Scientist: The target is an anti-sigma factor antagonist from Micromonospora, possibly just one domain of it, and the binder is a nanobody.

Target sequence: MTPPPPPRRLALVEVRIDEDDLHQLRETRACLDRLLALRPGRVEVDLSGCRRLDLAALHLLRDVHRRLAEVRAVLAVRAADPEVRRSLRAAGLEPSLPAPADQEGRVR

Starting nanobody: QVQLVESGGGLVQPGGSLRLSCAASGITISINTGGWYRQAPGKQRELVARSTPGGSTEYADSVKGRFTISRDNDKSTVYLQMNSLKPEDTAVYYCNIELGFPGSSLQVDSWGQGTQVTVSS

Computed backbone of the complex, before any changes:
Amino acid sequence: MTPPPPPRRLALVEVRIDEDDLHQLRETRACLDRLLALRPGRVEVDLSGCRRLDLAALHLLRDVHRRLAEVRAVLAVRAADPEVRRSLRAAGLEPSLPAPADQEGRVR
Amino acid sequence: QVQLVESGGGLVQPGGSLRLSCAASGITISINTGGWYRQAPGKQRELVARSTPGGSTEYADSVKGRFTISRDNDKSTVYLQMNSLKPEDTAVYYCNIELGFPGSSLQVDSWGQGTQVTVSS
């Protein structure tokens, strides 16, 4: 099979979600809706700034996961806190470990 | 699937110049901060240059006076002019664009796949 032509949407998008974003879940959902409309091929959500996820946050992440899968895109979730990681696994969202802080300016 | 497309890398002698381009094909949303990062083998990725929508710029100390970042918002493109190149500038250079969503403080970035710059005598 020949390599596919380059897609016209974003290939990789990283989203950092912290506790404040989870307290503003309506705004966070609206932003993610607009992001998904750009049809990214892979969305990486970094939850390293979170110490817990309530059910509404887990439902949002599962919805994003489902919507990306419907268009053959990928959701990856990163989390450090053991309880956050446990919640994600229970919701079927196998988390990876976050990348170490670096000079990219994306630490927080 | 869409990528930020970096171009302009290559092999150059010390003292030479290169111009890197990062074009965001298919993107019609606003670009907040655009910038260039680099990563040499065995080292952490580091900021090289960053440009805000307001026109402020930031450079790593090691490139000040030699590198110039610029942008063309109409073409959704960010440029890095690299003059007086040194062997220590050898690295993979990555474009990073912070995406702006009105009404949200959510931090959203998109990254290119990288372009190699090699400075060797």
């Amino acid at each position: 099979m020949t390599p596919p032509p380059p897609p016209r949407r974003l290939a990789l998008v990283e989203v950092r979600i912290d506790e404040d974003d989870l307290h503003q879940l309506r705004e966070t959902r609206a932003c993610l809706d607009r992001l998904l409309a750009l049809r990214p091929g892979r969305v990486e959500v970094d939850l390293s700034g979170c110490r817990r996820l309530d059910l509404a946050a887990l439902h949002l992440l599962r919805d994003v996961h489902r919507r990306l899968a419907e268009v053959r895109a990928v959701l990856a979730v990163r989390a450090a806190d053991p309880e956050v990681r446990r919640s994600l696994r229970a919701a079927g969202l196998e988390p990876s470990l976050p990348a170490p802080a670096d000079q990219e300016g994306r630490v927080r | 699937q869409v990528q930020l497309v970096e171009s302009g890398g290559g092999l150059v002698q010390p003292g030479g110049s290169l111009r890197l381009s990062c074009a965001a094909s298919g993107i019609t949303i606003s670009i907040n901060t655009g910038g260039w990062y680099r990563q040499a083998p065995g080292k952490q990725r580091e900021l090289v240059a960053r440009s805000t929508p307001g026109g402020s710029t930031e450079y790593a100390d090691s490139v000040k006076g030699r590198f110039t970042i610029s942008r063309d918002n109409d073409k959704s493109t960010v440029y890095l002019q690299m003059n007086s190149l040194k062997p220590e500038d050898t690295a993979v250079y990555y474009c990073n664009i912070e995406l702006g969503f009105p009404g949200s403080s959510l931090q959203v970035d998109s990254w290119g796949q990288g372009t190699q710059v090699t400075v060797s005598s």

With each chain numbered sequentially rather than by an antibody scheme, where is the site?

Colleague: It spans the target's L12 to I17 strand, a helical face including C31, R34, L35 and L38, and nearby loops. The binder's CDR3 loop runs along the strand and reaches the helix. All structures and binding outcomes here are computed estimates, untested by experiment.

Scientist: Each round edits the best design so far, the parent sequence. How would N32Q/Q107K change engagement with the target?

Colleague: It greatly weakens predicted engagement. The binder's Q107, in CDR3, makes a backbone hydrogen bond with target R16 and rests against it. K107 only grazes that strand, and the binder shifts. Position 32, in CDR1, has no steady contact either way, and this pair doesn't show which swap is responsible.

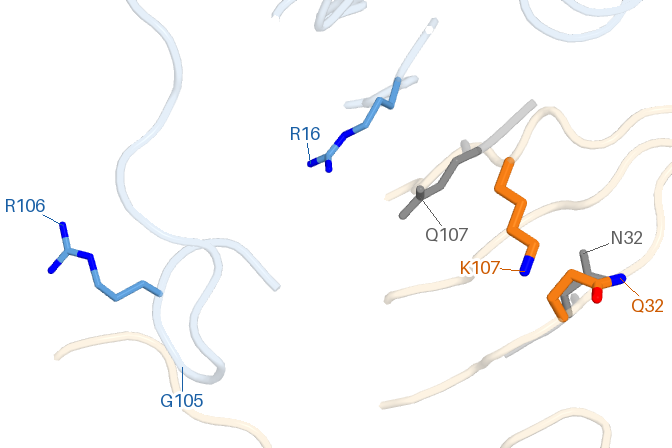
N32Q/Q107K near target R16, G105 and R106, with old side chains gray, new ones orange and target residues blue. The close-ups each come from a single predicted structure, whose polar contacts are dashed; the text goes by what most predictions agree on, which may be fewer bonds.

Scientist: Does F101N compromise binding relative to the parent sequence?

Colleague: Yes, severely, in the prediction. The binder's F101, in CDR3, lies against C31, R34 and L35 on the target helix. With asparagine, no reliable bound arrangement emerges. A small polar amide probably cannot cover that largely nonpolar surface as a phenyl ring does.

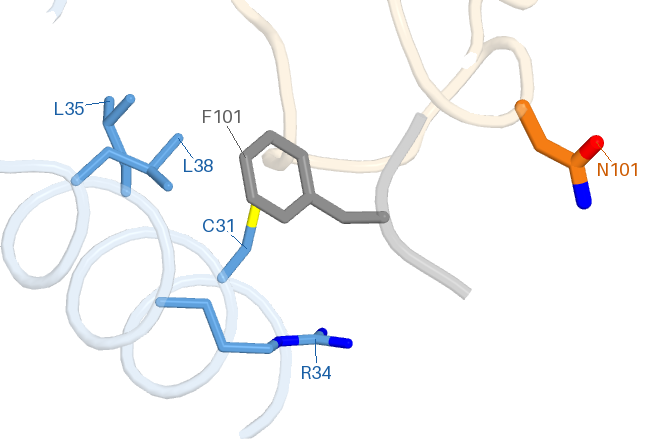
F101N laid onto the earlier pose, beside target C31, R34, L35 and L38.

Scientist: Suppose someone swaps in F101L/S104F. Is that an upgrade?

Colleague: No, a predicted downgrade. Leucine keeps only a faint touch on target C31. Also in CDR3, F104 extends serine's contact with C31 to target A30 and R34, while the binder's I29 leaves target L38. The added ring apparently doesn't replace the lost one, though the two effects aren't separated.

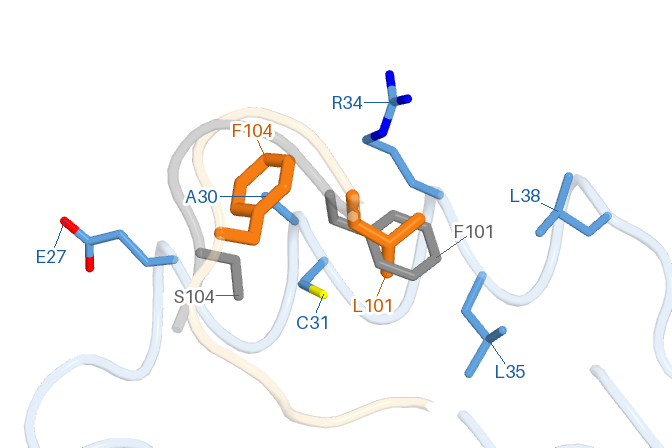
F101L/S104F with target A30, C31, R34 and L35.

Scientist: Would you expect L106R to loosen the binder's hold?

Colleague: Yes, the modeled hold loosens sharply. The binder's L106 sits in CDR3 between strand and helix, touching target V15, I17, D21 and C31. Arginine leaves no dependable pose. Despite the nearby aspartate, this mostly greasy pocket seems unsuited to a long, charged side chain.

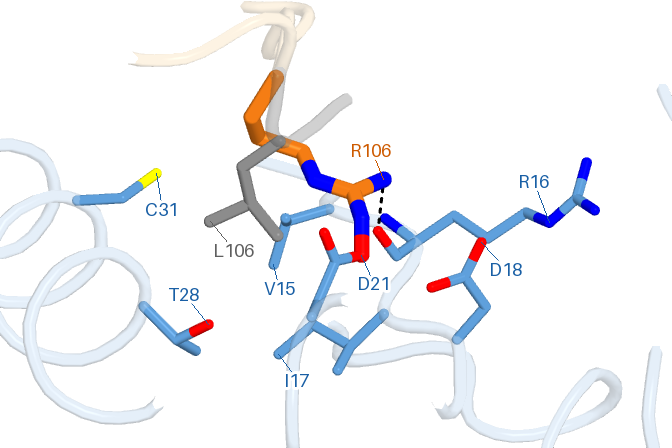
L106R among target V15, I17, D21 and C31.

Scientist: What does L106A do to engagement?

Colleague: It greatly weakens predicted engagement, again leaving the binder's placement uncertain. Alanine is nonpolar but probably too short to fill the space leucine occupies. Taken with arginine, that suggests the pocket needs both hydrophobicity and enough bulk.

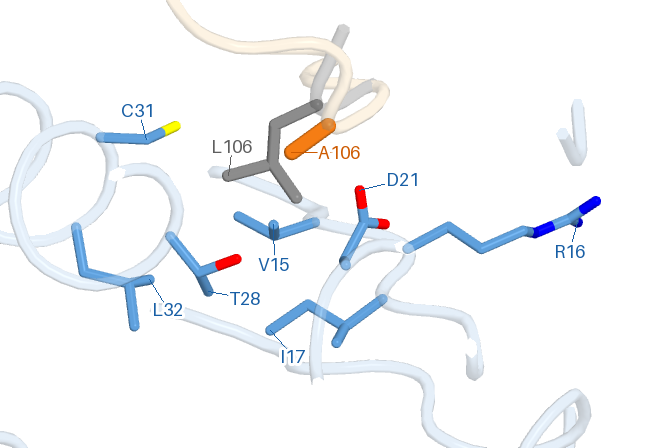
L106A among target V15, I17, C31 and L32.

Scientist: Does T28I/Q107K compromise binding?

Colleague: Yes, predicted binding falls. The binder's T28, in CDR1, has no steady contact, and isoleucine merely brushes target L38. K107 keeps the backbone bond to target R16 but loses the packing against it, and the binder's V2 leaves target L10. Neither swap can be blamed individually.

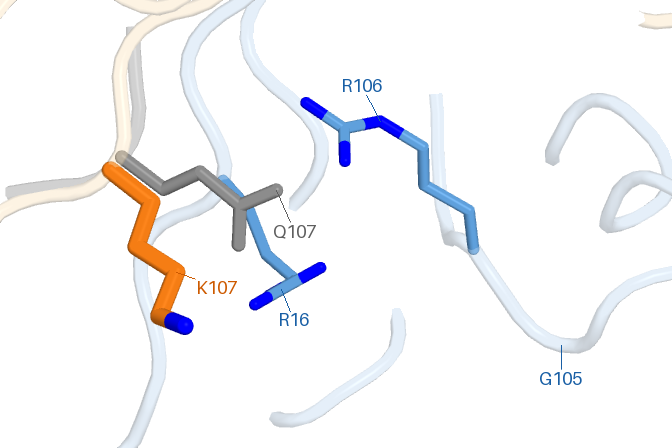
Q107K beside target R16, G105 and R106.

Scientist: Would G26V/I29V be an upgrade?

Colleague: No, more of a wash in the models, so the parent sequence stays. Both sit in CDR1. Position 26 has no steady contact before or after, and shortening I29 turns its packing on target L38 into light touches on R34 and L38. That packing may contribute little.

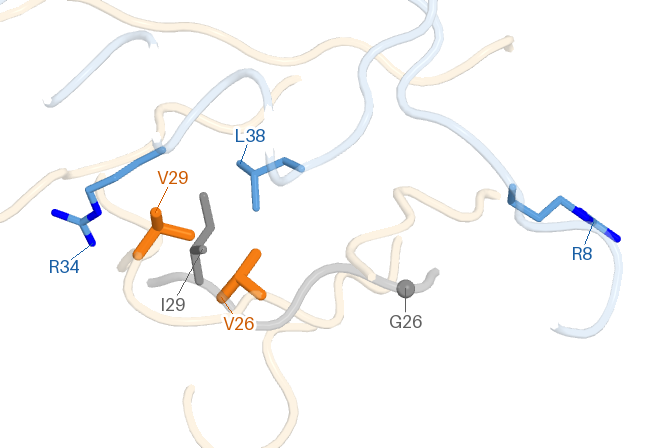
G26V/I29V with target R8, R34 and L38.

Scientist: Would you expect S56I/P102W to loosen the hold?

Colleague: No, it tightens the predicted hold, and both swaps enter the parent sequence. Position 56, in CDR2, makes no steady contact as either residue. In CDR3, P102's backbone hydrogen bond to target R34 gives way to a glancing tryptophan contact. The binder's N-terminus also resettles, with Q1 against target L10 and R39, and V2 moving from L10 to A11, while its I29 leaves L38. Local contacts don't explain the gain, and neither swap earns sole credit.

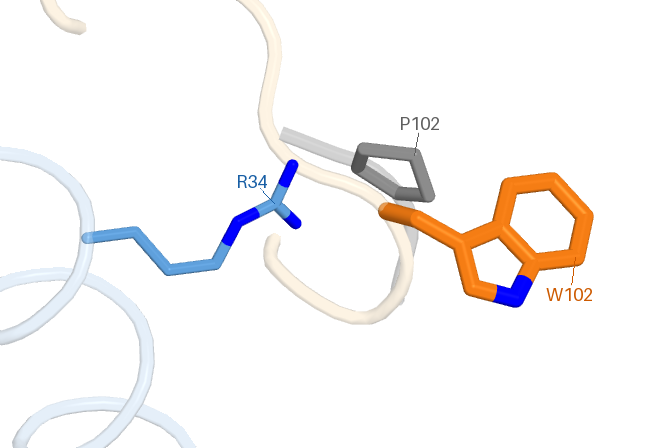
P102W beside target R34.

Scientist: How would E98Y change engagement?

Colleague: It weakens engagement drastically in the prediction, with no trustworthy complex. The binder's E98, near the start of CDR3, has no steady target contact, so the contacts offer no explanation. It might support the loop's shape, or tyrosine might crowd its neighbors.

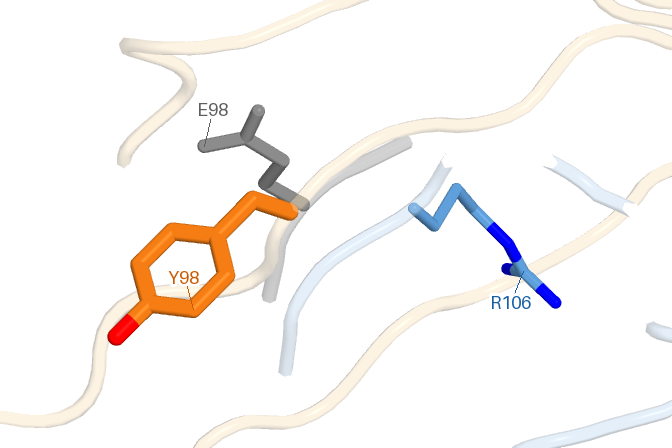
E98Y near target R106.

Scientist: Does S105Y compromise binding?

Colleague: Yes, heavily, according to the models. In the parent sequence, CDR3's S105 hydrogen-bonds to target D21, and with tyrosine the binder finds no convincing position. Tyrosine also has a hydroxyl, but holds it much farther out on a bulky ring that may not fit here.

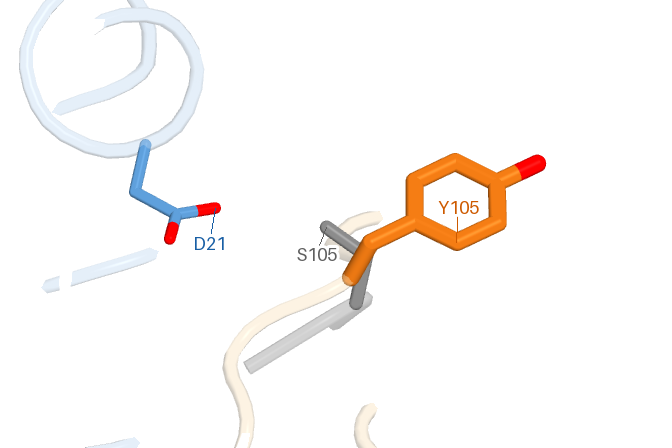
S105Y beside target D21.

Scientist: Suppose N32R goes in. Is that an upgrade?

Colleague: Yes, a predicted upgrade, and it joins the parent sequence. Neither asparagine nor arginine steadily touches the target from this CDR1 position. Elsewhere, the binder's L4 gains packing on target A11 and its L99 on V13, while its V2 leaves target P40. The benefit is presumably indirect, perhaps through how the loops sit.

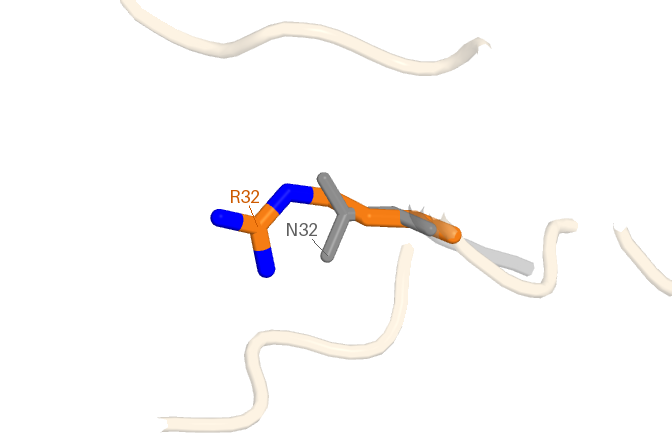
N32R, with no target residue close enough to be drawn.

Scientist: Would you expect V108L/S110N to loosen the hold?

Colleague: Yes, the computed hold is far looser, and no reliable pose remains. Both lie in CDR3, where V108 nestles against target V15 and L35, and S110 skims target A11, L12 and V13. Leucine branches farther from the backbone than valine and may fit poorly, but asparagine could equally be the trouble.

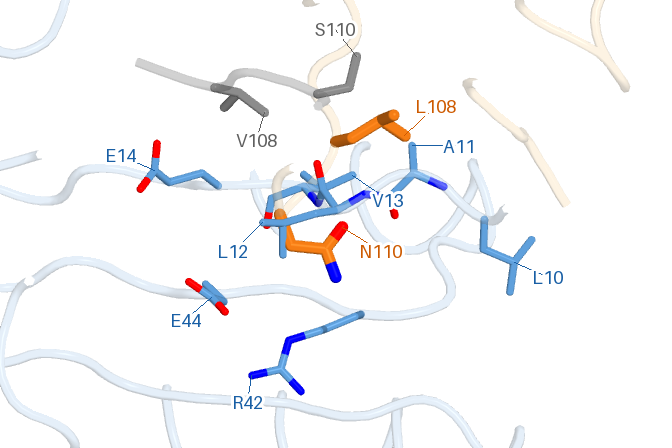
V108L/S110N laid onto the earlier pose, near target A11, L12, V13 and E14.

Scientist: How does G26L/L99E affect engagement?

Colleague: Predicted engagement drops steeply, with no well-defined complex. The binder's G26 lightly touches target L38, and its L99, in CDR3, rests on target V13. Putting a carboxylate against valine is a plausible cause, especially as G26V was tolerated in an earlier pair. Still, leucine at 26 could contribute.

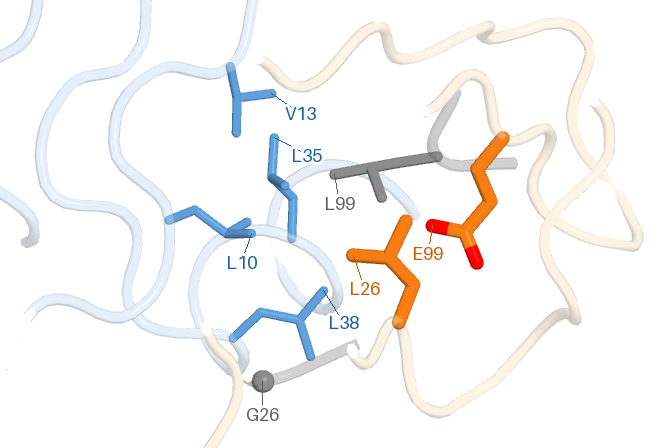
G26L/L99E with target L10, V13, L35 and L38.

Scientist: Does D109I compromise binding?

Colleague: Yes, predicted binding declines. The binder's D109, in CDR3, bonds backbone to backbone with target E14, sits near that residue's negative charge, and forms a salt bridge with target R108. Isoleucine keeps the backbone bond but removes both charge interactions, and the binder's L4 leaves target A11. The salt bridge may be worth more than the repulsion costs.

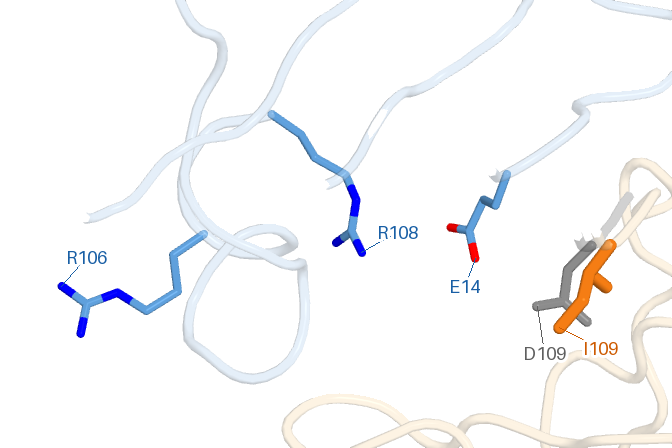
D109I with target E14, R106 and R108.

Scientist: Would swapping in V108I be an upgrade?

Colleague: Yes, the models call it an upgrade, and it becomes part of the parent sequence. Isoleucine keeps valine's contacts with target V15 and L35, and the binder's L106 now also reaches target L32. It preserves branching next to the backbone, which suits a strand, while its extra carbon probably fills the space more snugly.

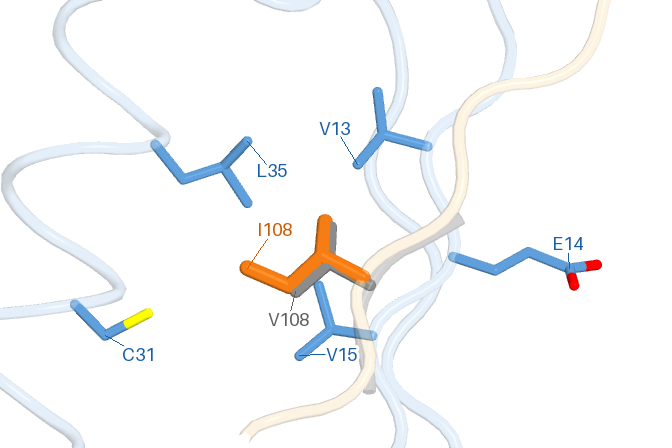
V108I with target V13, V15, C31 and L35.

Scientist: Would you expect S104R/I108V to loosen the hold?

Colleague: Yes, the predicted hold loosens greatly. R104 trades serine's contact with target C31 for a faint one with Q24, and V108 keeps target V15 but loses L35. The binder's W102 moves onto target C31 and R34, while its F101 loses C31 and its L99 loses V13. Undoing isoleucine probably costs something, but valine reached L35 before, so arginine may also disturb the loop.

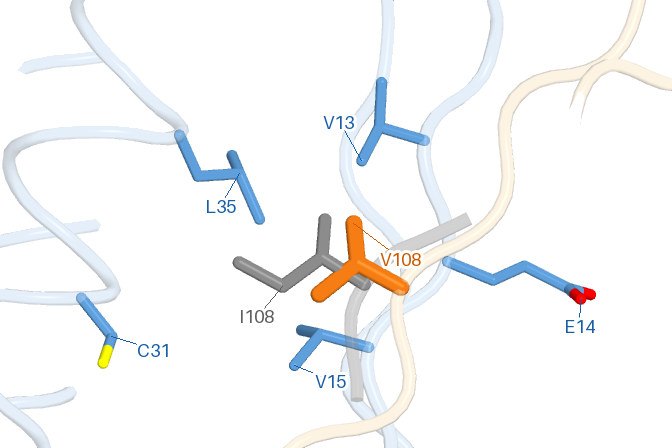
I108V with target V13, V15, C31 and L35.

Scientist: How would Q107K alone change engagement?

Colleague: It leaves predicted engagement about unchanged, and isn't kept. Lysine retains both the backbone bond and the packing with target R16, though the binder's Q113 leaves target R8. A main-chain bond can tolerate different side chains. The earlier losses with Q107K may therefore reflect its partner swaps or the different parent sequence.

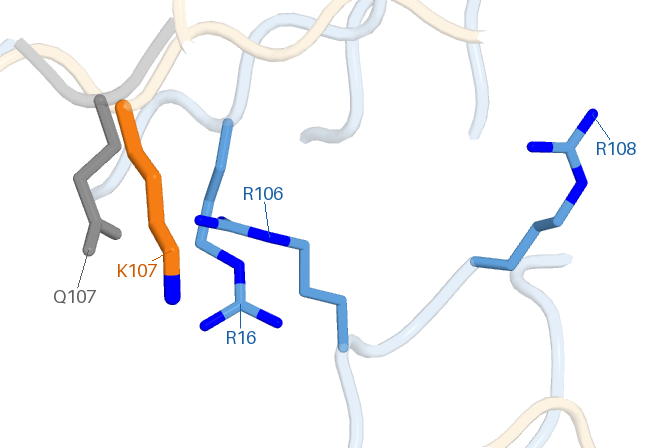
Q107K beside target R16, R106 and R108.

Scientist: Does F101E/S110Y compromise binding?

Colleague: Yes, the predicted loss is large. F101 covers target C31, R34, L35 and L38, whereas glutamate makes no steady contact, even with R34 nearby. Y110 packs on target A11 and V13 more fully than serine, but the binder's L99 leaves V13, its I108 leaves L35, and its L4 loses a backbone bond to R9. Given F101N, losing the ring is the likelier cause, though tyrosine isn't tested alone.

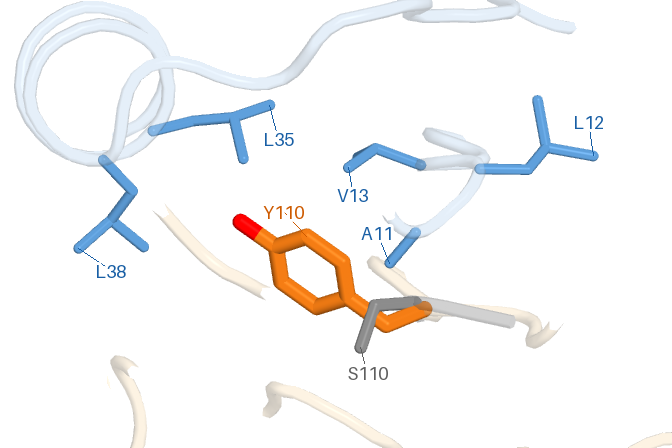
S110Y with target A11, L12, V13, L35 and L38.

Scientist: Which design comes out best overall?

Colleague: The one carrying N32R/S56I/P102W/V108I. It is predicted to bind far better than the start, with a confidently modeled interface.

Its sequence is: QVQLVESGGGLVQPGGSLRLSCAASGITISIRTGGWYRQAPGKQRELVARSTPGGITEYADSVKGRFTISRDNDKSTVYLQMNSLKPEDTAVYYCNIELGFWGSSLQIDSWGQGTQVTVSS

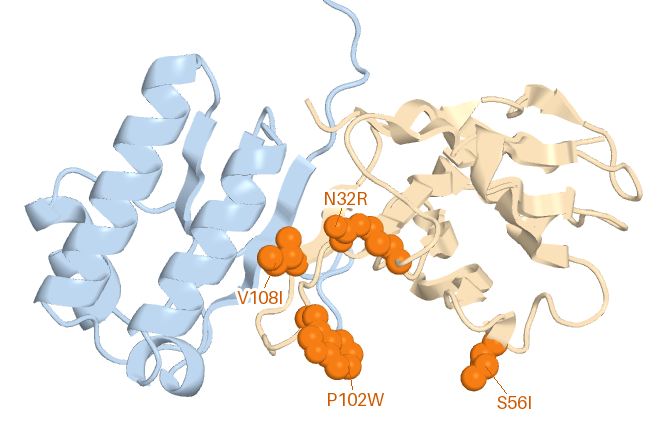
The whole final complex, with the target pale blue, the binder pale orange and side chains that differ from the start as orange spheres.

Scientist: So what does this target want from a binder?

Colleague: The predictions favor backbone pairing along its strand, with hydrophobic side chains covering the adjoining helix. The binder's Q107, D109 and W111 pair with target R16, E14 and L12, and its framework V2 and L4 bond to target A11 and R9.

For packing, they favor an aromatic ring at binder position 101, leucine at 106 in the pocket between strand and helix, isoleucine at 108 against target V15 and L35, and probably a nonpolar residue at 99 against V13. Serine at 105 and aspartate at 109 suit the charged edges, while 107 accepts glutamine or lysine. Arginine at 32 and the S56I/P102W pair help for reasons the direct contacts leave unclear.

The models argue against polar or charged residues at the hydrophobic anchors, shrinking 101 or 106, and tyrosine at 98 or 105. They also discourage giving up an anchor for new contacts nearby.